Substitutions in an antibody Fv against an Arabidopsis rhodanese-like protein

The surface covered by this binder centered on one exposed helix of chloroplastic rhodanese-like domain-containing protein 15 from Arabidopsis thaliana. It took in the helix's mix of charged and nonpolar side chains, several nearby loops and a short stretch of strand. All structures and binding outcomes described here were computed, not measured.

Target sequence: AVKIPTSVPVRVARELAQAGYRYLDVRTPDEFSIGHPTRAINVPYMYRVGSGMVKNPSFLRQVSSHFRKHDEIIIGCESGQMSFMASTDLLTAGFTAITDIAGGYVAWTENELPVEE

Starting Fv: VH: EVQLVQSGAEVKKPGESLKISCKGSGYNFADYFIGWVRQMPGKGLEWMGIILAEYSLIRYSPSFQGQVTISADKSITTAYLQWSSLKASDTAMYYCARREFGEISSFAYWGQGTLVTVSS VL: DIVMTQTPLSSPVTLGQPASISCRSSQSLVNFEGNNKLSWLQQRPGQPPRLLIYKASNRLSGVPDRFSGSGAGTDFTLKISRVEAEDVGVYYCMQDARSPPTFGGGTKVEIK

The two are predicted to dock like this:
Amino acid sequence: AVKIPTSVPVRVARELAQAGYRYLDVRTPDEFSIGHPTRAINVPYMYRVGSGMVKNPSFLRQVSSHFRKHDEIIIGCESGQMSFMASTDLLTAGFTAITDIAGGYVAWTENELPVEE
Amino acid sequence: EVQLVQSGAEVKKPGESLKISCKGSGYNFADYFIGWVRQMPGKGLEWMGIILAEYSLIRYSPSFQGQVTISADKSITTAYLQWSSLKASDTAMYYCARREFGEISSFAYWGQGTLVTVSS
Amino acid sequence: DIVMTQTPLSSPVTLGQPASISCRSSQSLVNFEGNNKLSWLQQRPGQPPRLLIYKASNRLSGVPDRFSGSGAGTDFTLKISRVEAEDVGVYYCMQDARSPPTFGGGTKVEIK
């Protein structure tokens, strides 16, 4: 059966991070390098190729190199859409504790949460 | 006044099911995490899992994943901890606690505990 | 999981004298916001745990000022400056810097 990821507003995501959840940033490497949540791990869901975007064929493998299937993970993209898709892929692959951030990194920065380069 | 009131003590036999409760009052129940903690007789505290009812967000400590079910009923402001088949090793005191958001960001409100005894 | 080691296991104390409890973690408890995510809980006999200190050193409102927390990183201390009869119980440290939260094994404070 298709599992639907839990999506939460950034204020709840902050409290999960305060409770020790780790942030998975699924934005492109260029977006990540400009600024990202403090201690976030980057595994791009999509790559920019020319004028378009292609799915990272190694996404699940790369996420698995950083996280176990039952690890508690907060997933964010730029504004929300891509992280929902990435979350769904991870749930289908057997990850059990995935939480999507509504509004993504934009919401994170608009709420003045910690970032680094 | 924030209060967490747990259901009463239970005496059960191995193999029986059980659902214990934690009723929150004095606050908007669905907006806060409720966590569950086990304390086996004469032992320390063990984290079991949490629920945030507004978003149906339920998370378990790895050692308790698949061993218990955490749930809530927002309409009666109650969180639950449930076993489908009890074992003697489930004999313990079980606490619920509410996590504070913001500055404190820790568990400031605790229920009185529910003693569960499982013996043949 | 982060392992929390508490010492001593038991601290018999003369009424009115200080008590000191140590907590060591297997990893740094500094989180993404720079806070040490270490809490101290008191469990009086027959009672549920009670939060005393959050973020290593901040006393919760209503906790007497004879309780103080200190430390950073992996080493933390709870001190009771003048132990009173009501302070008898077991004290636990708890981390929530990395999920899942974990507790120290507890330190029993008793009057000798």

HC and LC mark the binder's heavy and light chains, and residues without either label belong to the target. Numbering is sequential along each chain, with no antibody scheme applied.

At the start, HC CDR2 lay over target T6, V8, P9, V12 and L16, while HC CDR3 met E15 and A19. LC CDR1 covered R14, A17, Q18 and their neighbors, and LC CDR3 ran along the loop at G20. Each design was built on the best one so far and compared with it. I call that one the reference.

The first design was LC N31D/L60F, and it left predicted affinity about as it was. LC N31, in CDR1, had only grazed target Q18 and R39, and the aspartate grazed R39 without forming a salt bridge. LC position 60, in CDR2, made no lasting contact as either residue. Neither substitution was kept.

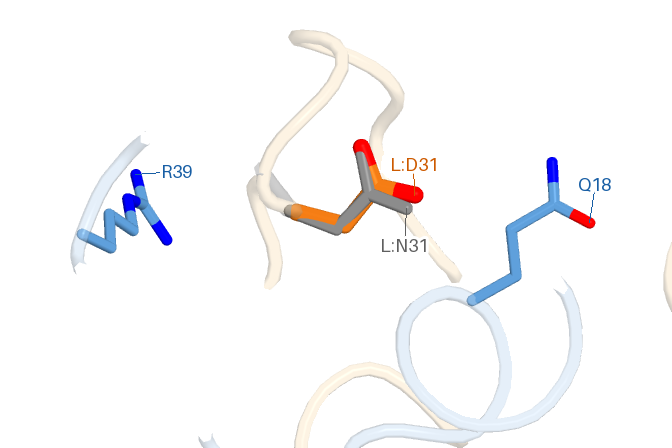
LC N31D, with the old side chain in gray, the new one in orange, and target Q18 and R39 in blue. Throughout, dashed lines are the polar contacts of just the one model drawn; the description keeps to bonds found in a majority of the models.

When LC N31D was modeled alone, the complex was essentially unaffected. The aspartate again only brushed target R39, and the other contacts held. An acid near an arginine can look attractive, but this pair apparently stayed too loosely associated to help.

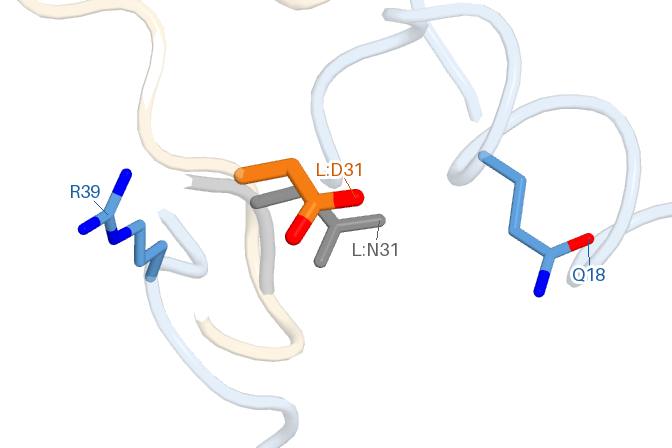
LC N31D beside target Q18 and R39.

Once LC F32I/L60F was made, the binder was predicted to grip slightly more tightly than the reference. In CDR1, LC F32 had rested against target A17, Q18, T38, W108 and P114. The smaller, branched isoleucine kept A17, T38 and W108 and added R39, while LC F60 stayed out of contact. Elsewhere, HC R99 traded packing on A19 for a salt bridge with E15, and LC N31 gained a hydrogen bond to the Q18 backbone. This comparison could not divide the credit, and both substitutions went into the new reference.

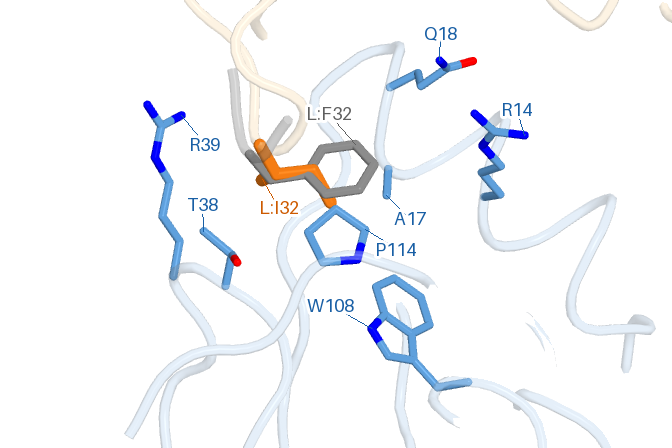
LC F32I among target A17, Q18, T38, R39, W108 and P114.

The expected effect of HC Y55I was much weaker binding. This CDR2 tyrosine had covered target V8, P9 and V12, a nonpolar patch at the start of the helix. The isoleucine variant could not be placed reliably, so its contacts were unknown. Aromatic rings stack well on proline, and a short branched side chain plausibly could not replace that flat surface.

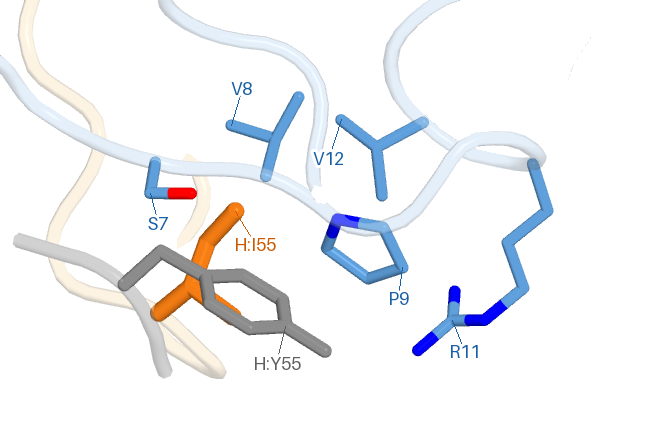
HC Y55I with target V8, P9 and V12.

As for LC I32L, it weakened predicted affinity. Leucine still touched target A17 and T38 but lost R39 and W108, and the salt bridge from HC R99 to E15 disappeared. Leucine and isoleucine are the same size and similarly nonpolar, so the position of the branch probably determined the fit.

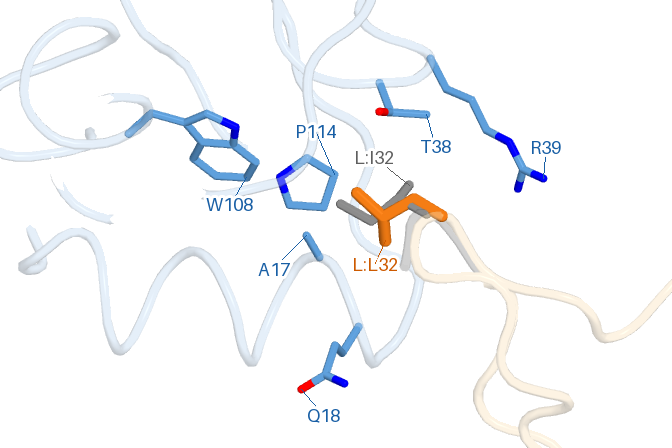
LC I32L near target A17, T38, R39 and W108.

When HC Y55W was modeled, the complex was destabilized. Tryptophan stayed on target V8 and P9 but no longer met V12, and new packing between HC L57 and T99 did not compensate. Taken with the isoleucine result, this suggested that the patch suited the shape of tyrosine, and that being nonpolar or aromatic was not enough.

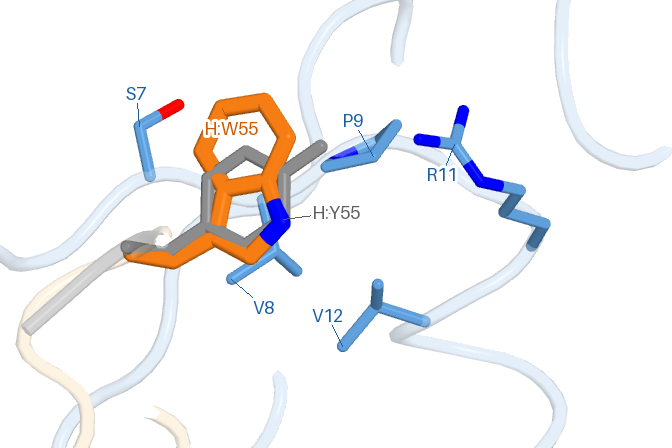
HC Y55W with target V8, P9 and V12.

With HC D31Y in place, the binder was expected to hold the target more loosely than the reference did. The CDR1 aspartate had been in marginal contact with target R11, whereas tyrosine found no stable partner. HC R99 lost its salt bridge to E15, and HC S105 its hydrogen bonds to E15 and Q18. The acid may have offered a longer-range attraction to R11 or helped position HC CDR3.

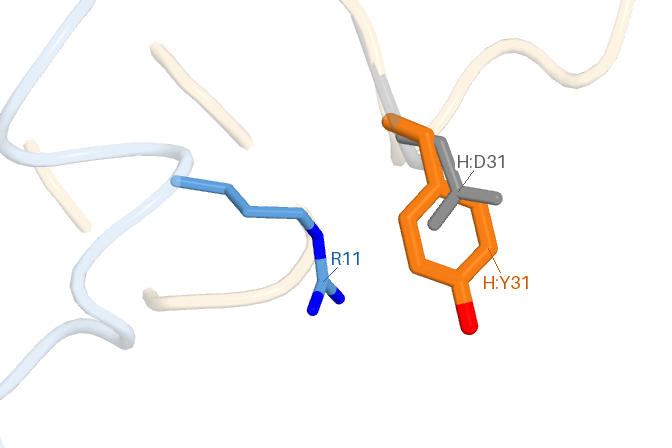
HC D31Y and target R11.

The predicted effect of LC E33N was weaker binding. This CDR1 glutamate had formed a salt bridge with target R14, hydrogen-bonded to Q18, and leaned on Q18 and P114. The shorter, neutral asparagine retained only the packing on Q18, probably because it lacked the reach to engage R14 and P114.

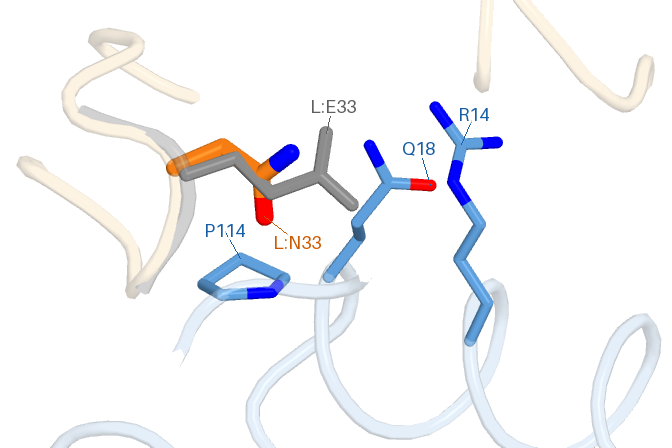
LC E33N with target R14, Q18 and P114.

LC K37S left computed affinity roughly unchanged. The CDR1 lysine had donated a hydrogen bond to the backbone of target Q18, which serine scarcely reached. LC N31 also lost its bond to that backbone, but it gained packing on Q18, and LC A97 formed a backbone hydrogen bond with G20. The gains and losses may have offset each other, and the lysine stayed.

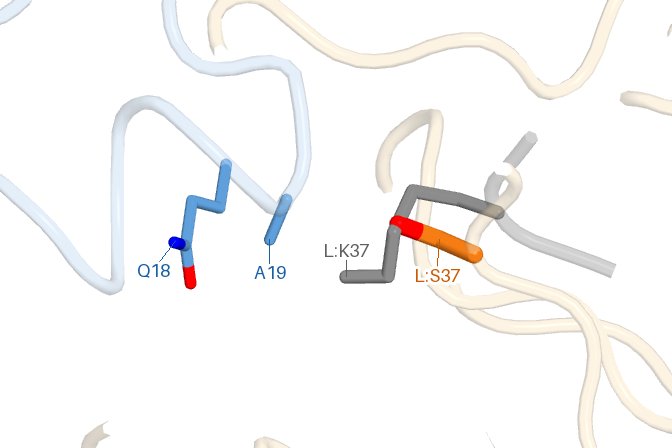
LC K37S beside target Q18 and A19.

When LC E33Y was modeled, the complex was about as stable as before. Tyrosine gave up the salt bridge to target R14 but hydrogen-bonded to its backbone and lay against A17, Q18 and P114. Set beside asparagine, this suggested that the negative charge was dispensable if the side chain still reached R14 and P114. The reference kept its glutamate.

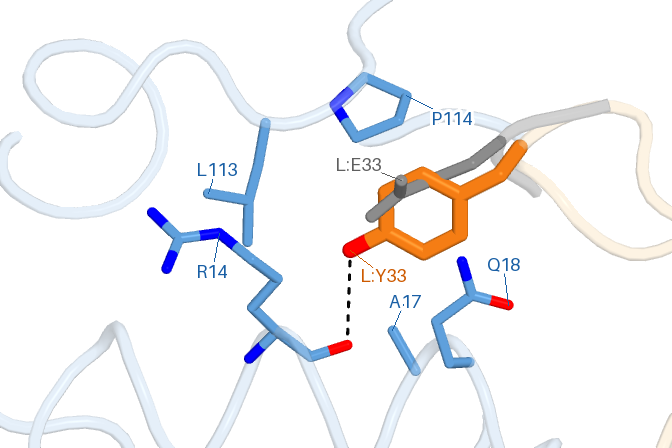
LC E33Y among target R14, A17, Q18 and P114.

Once LC N31W was made, the predicted grip was looser than that of the reference. The asparagine's hydrogen bond to the backbone of target Q18 gave way to one with the A17 backbone, and the indole spread over G20, R22 and R39. However, HC R99 and HC G102 lost their bonds to E15, and HC L52 came off V12. The bulky ring may have won its local contacts by shifting the heavy chain on the helix.

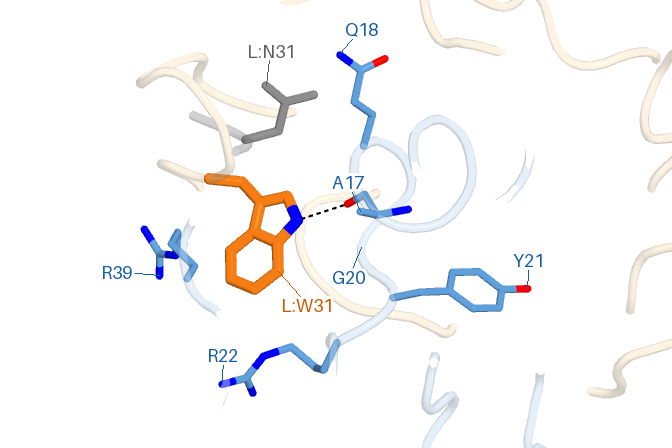
LC N31W with target A17, Q18, G20, R22 and R39.

The expected result of HC E100R was far weaker binding. This CDR3 glutamate had only skimmed target E15, and arginine made no persistent contact, so direct contacts did not explain the size of the drop. Elsewhere, HC F33 came off L16, HC L57 came off T6, and HC S105 lost its bond to E15. Reversing the charge next to HC R99 might have disturbed the loop.

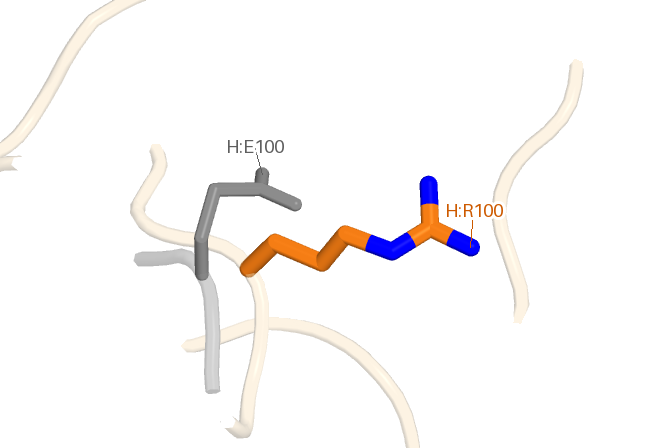
HC E100R, with no target residue close enough to be drawn.

For HC F101H, predicted affinity stayed about level. The CDR3 phenylalanine had rested on target E15, which the smaller, more polar histidine hardly met. Hydrogen bonds from HC G102 and HC S105 to E15 also went missing, and the contacts did not show why these losses cost so little. The substitution was not kept.

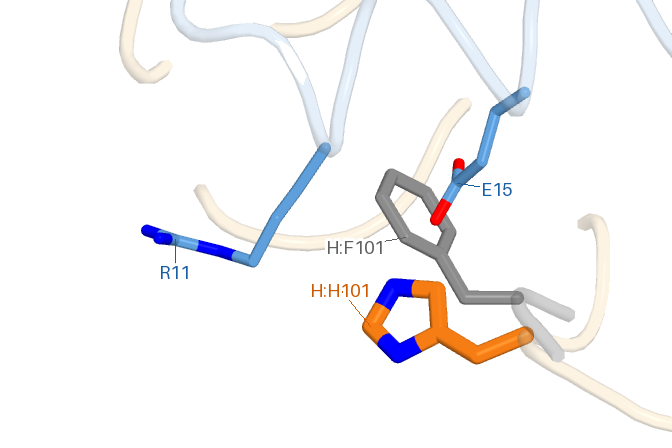
HC F101H near target R11 and E15.

When LC P100T was modeled, the complex was stabilized. The CDR3 proline had made no regular contact, and threonine only brushed target E72. Its neighbors changed more: LC R98 gained a backbone hydrogen bond with A19, and LC S99 settled against E72. In CDR1, LC N31 added packing on Q18, while LC V30 lost its bond to R39. Proline restricts the backbone, so replacing it probably let CDR3 lie more comfortably along the end of the helix. This became the reference.

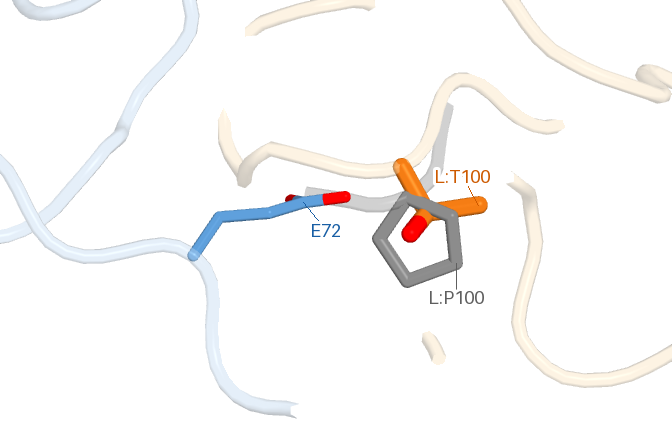
LC P100T and target E72.

With LC N31D made on this background, the modeled grip was probably looser than that of the reference. Aspartate still packed against target Q18 and hydrogen-bonded to it, but no longer to its backbone. HC S105 and LC E33 also lost their bonds to Q18. Asparagine can donate to a backbone carbonyl and a charged aspartate cannot. The starting Fv lacked that backbone bond, which may be why the same substitution had been neutral there.

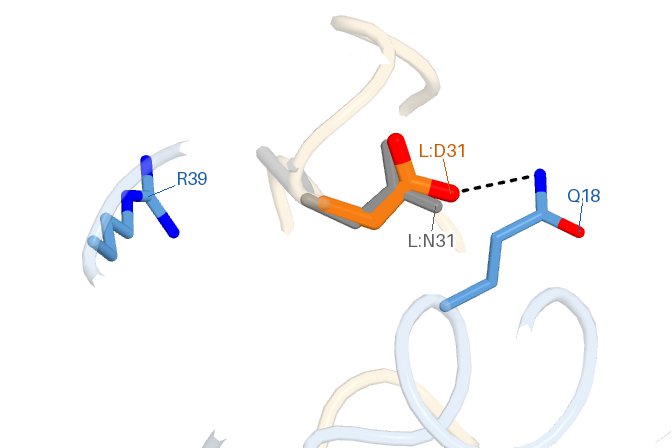
LC N31D with target Q18 and R39.

The predicted effect of HC G102D was stronger binding. This CDR3 glycine had offered only a backbone hydrogen bond to target E15. Aspartate preserved it and added a salt bridge to R14, which LC E33 also engaged. The new pairing apparently outweighed both the nearby negative charge of E15 and the loss of hydrogen bonds from HC S105 and LC E33 to Q18. LC V30 regained its bond to R39, and the design became the reference.

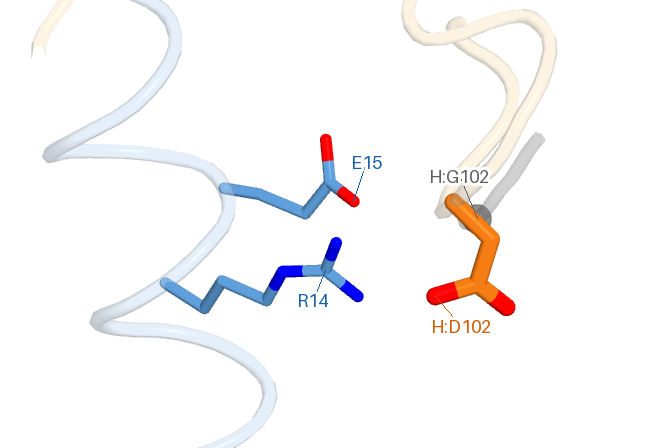
HC G102D beside target R14 and E15.

The reversion LC I32F slightly weakened predicted affinity. Phenylalanine recovered target Q18 and P114 but gave up R39, so wider coverage did not mean a better fit. Because LC F60 stayed in place, this design isolated a small advantage for isoleucine, the only residue tried here that packed against both R39 and W108.

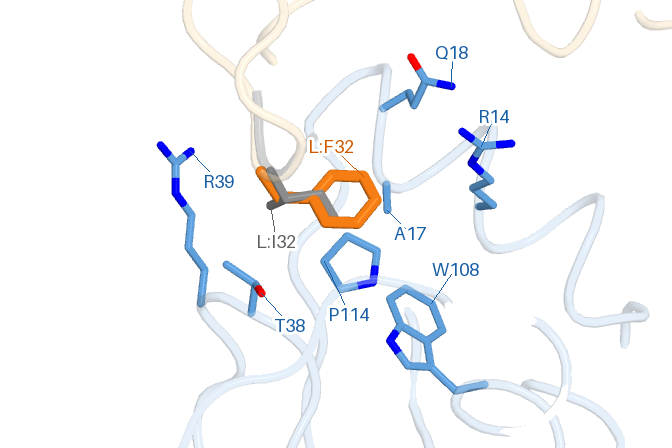
LC I32F among target A17, Q18, T38, R39, W108 and P114.

When HC R99K/LC N31D was modeled, the complex was destabilized. The lysine in HC CDR3 maintained the salt bridge to target E15, while the aspartate again bonded to Q18 without holding its backbone. LC I32 slipped off R39, and LC S99 off Y21 and E72. LC N31D had already looked doubtful, but HC R99K was never tried alone, so the loss could not be assigned to either.

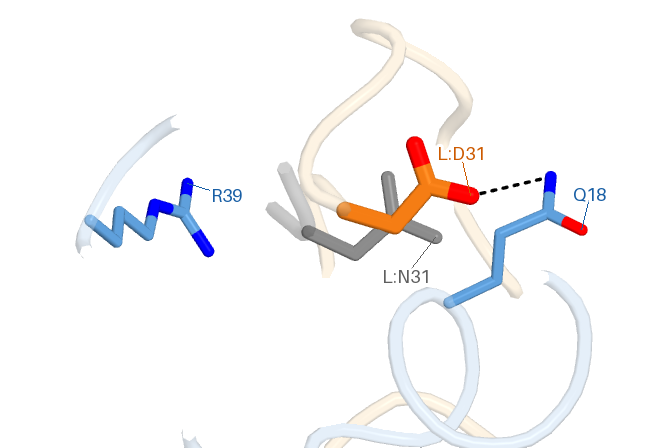
LC N31D next to target Q18 and R39.

The best design overall combined HC G102D with LC F32I/L60F/P100T. It was predicted to bind far better than the starting Fv, and its interface was modeled with confidence.

Final Fv: VH: EVQLVQSGAEVKKPGESLKISCKGSGYNFADYFIGWVRQMPGKGLEWMGIILAEYSLIRYSPSFQGQVTISADKSITTAYLQWSSLKASDTAMYYCARREFDEISSFAYWGQGTLVTVSS VL: DIVMTQTPLSSPVTLGQPASISCRSSQSLVNIEGNNKLSWLQQRPGQPPRLLIYKASNRFSGVPDRFSGSGAGTDFTLKISRVEAEDVGVYYCMQDARSTPTFGGGTKVEIK

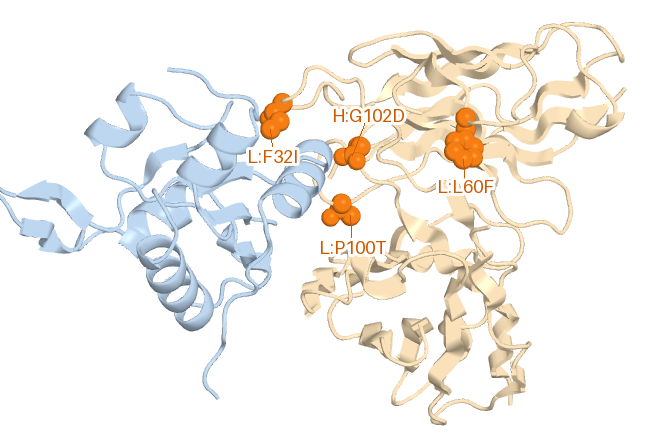
The whole final complex, with the target in pale blue, the binder in pale orange, and side chains that differ from the start as orange spheres.

For this target, the predictions favored tyrosine at HC 55 over V8, P9 and V12, and isoleucine at LC 32 against A17, T38, R39 and W108. They favored matching both neighboring charges on the helix, with an aspartate at HC 102 for R14 and the basic HC R99 for E15. LC 33 did best with a side chain long enough to reach R14 and P114, either glutamate or tyrosine. LC 31 probably preferred a small donor for the Q18 backbone, and threonine in place of proline at LC 100 appeared to help its loop meet A19 and E72. HC F33, HC L57 and HC R59 also supported the interface but were never varied.

The predictions were largely indifferent to LC K37S and HC F101H, and showed no separate benefit from LC L60F. They argued against isoleucine or tryptophan at HC 55, leucine at LC 32, asparagine at LC 33 and a bulky ring at LC 31. They also favored keeping the acidic HC D31 and HC E100, whose replacement by tyrosine and arginine, respectively, was costly even though neither acid made much direct contact.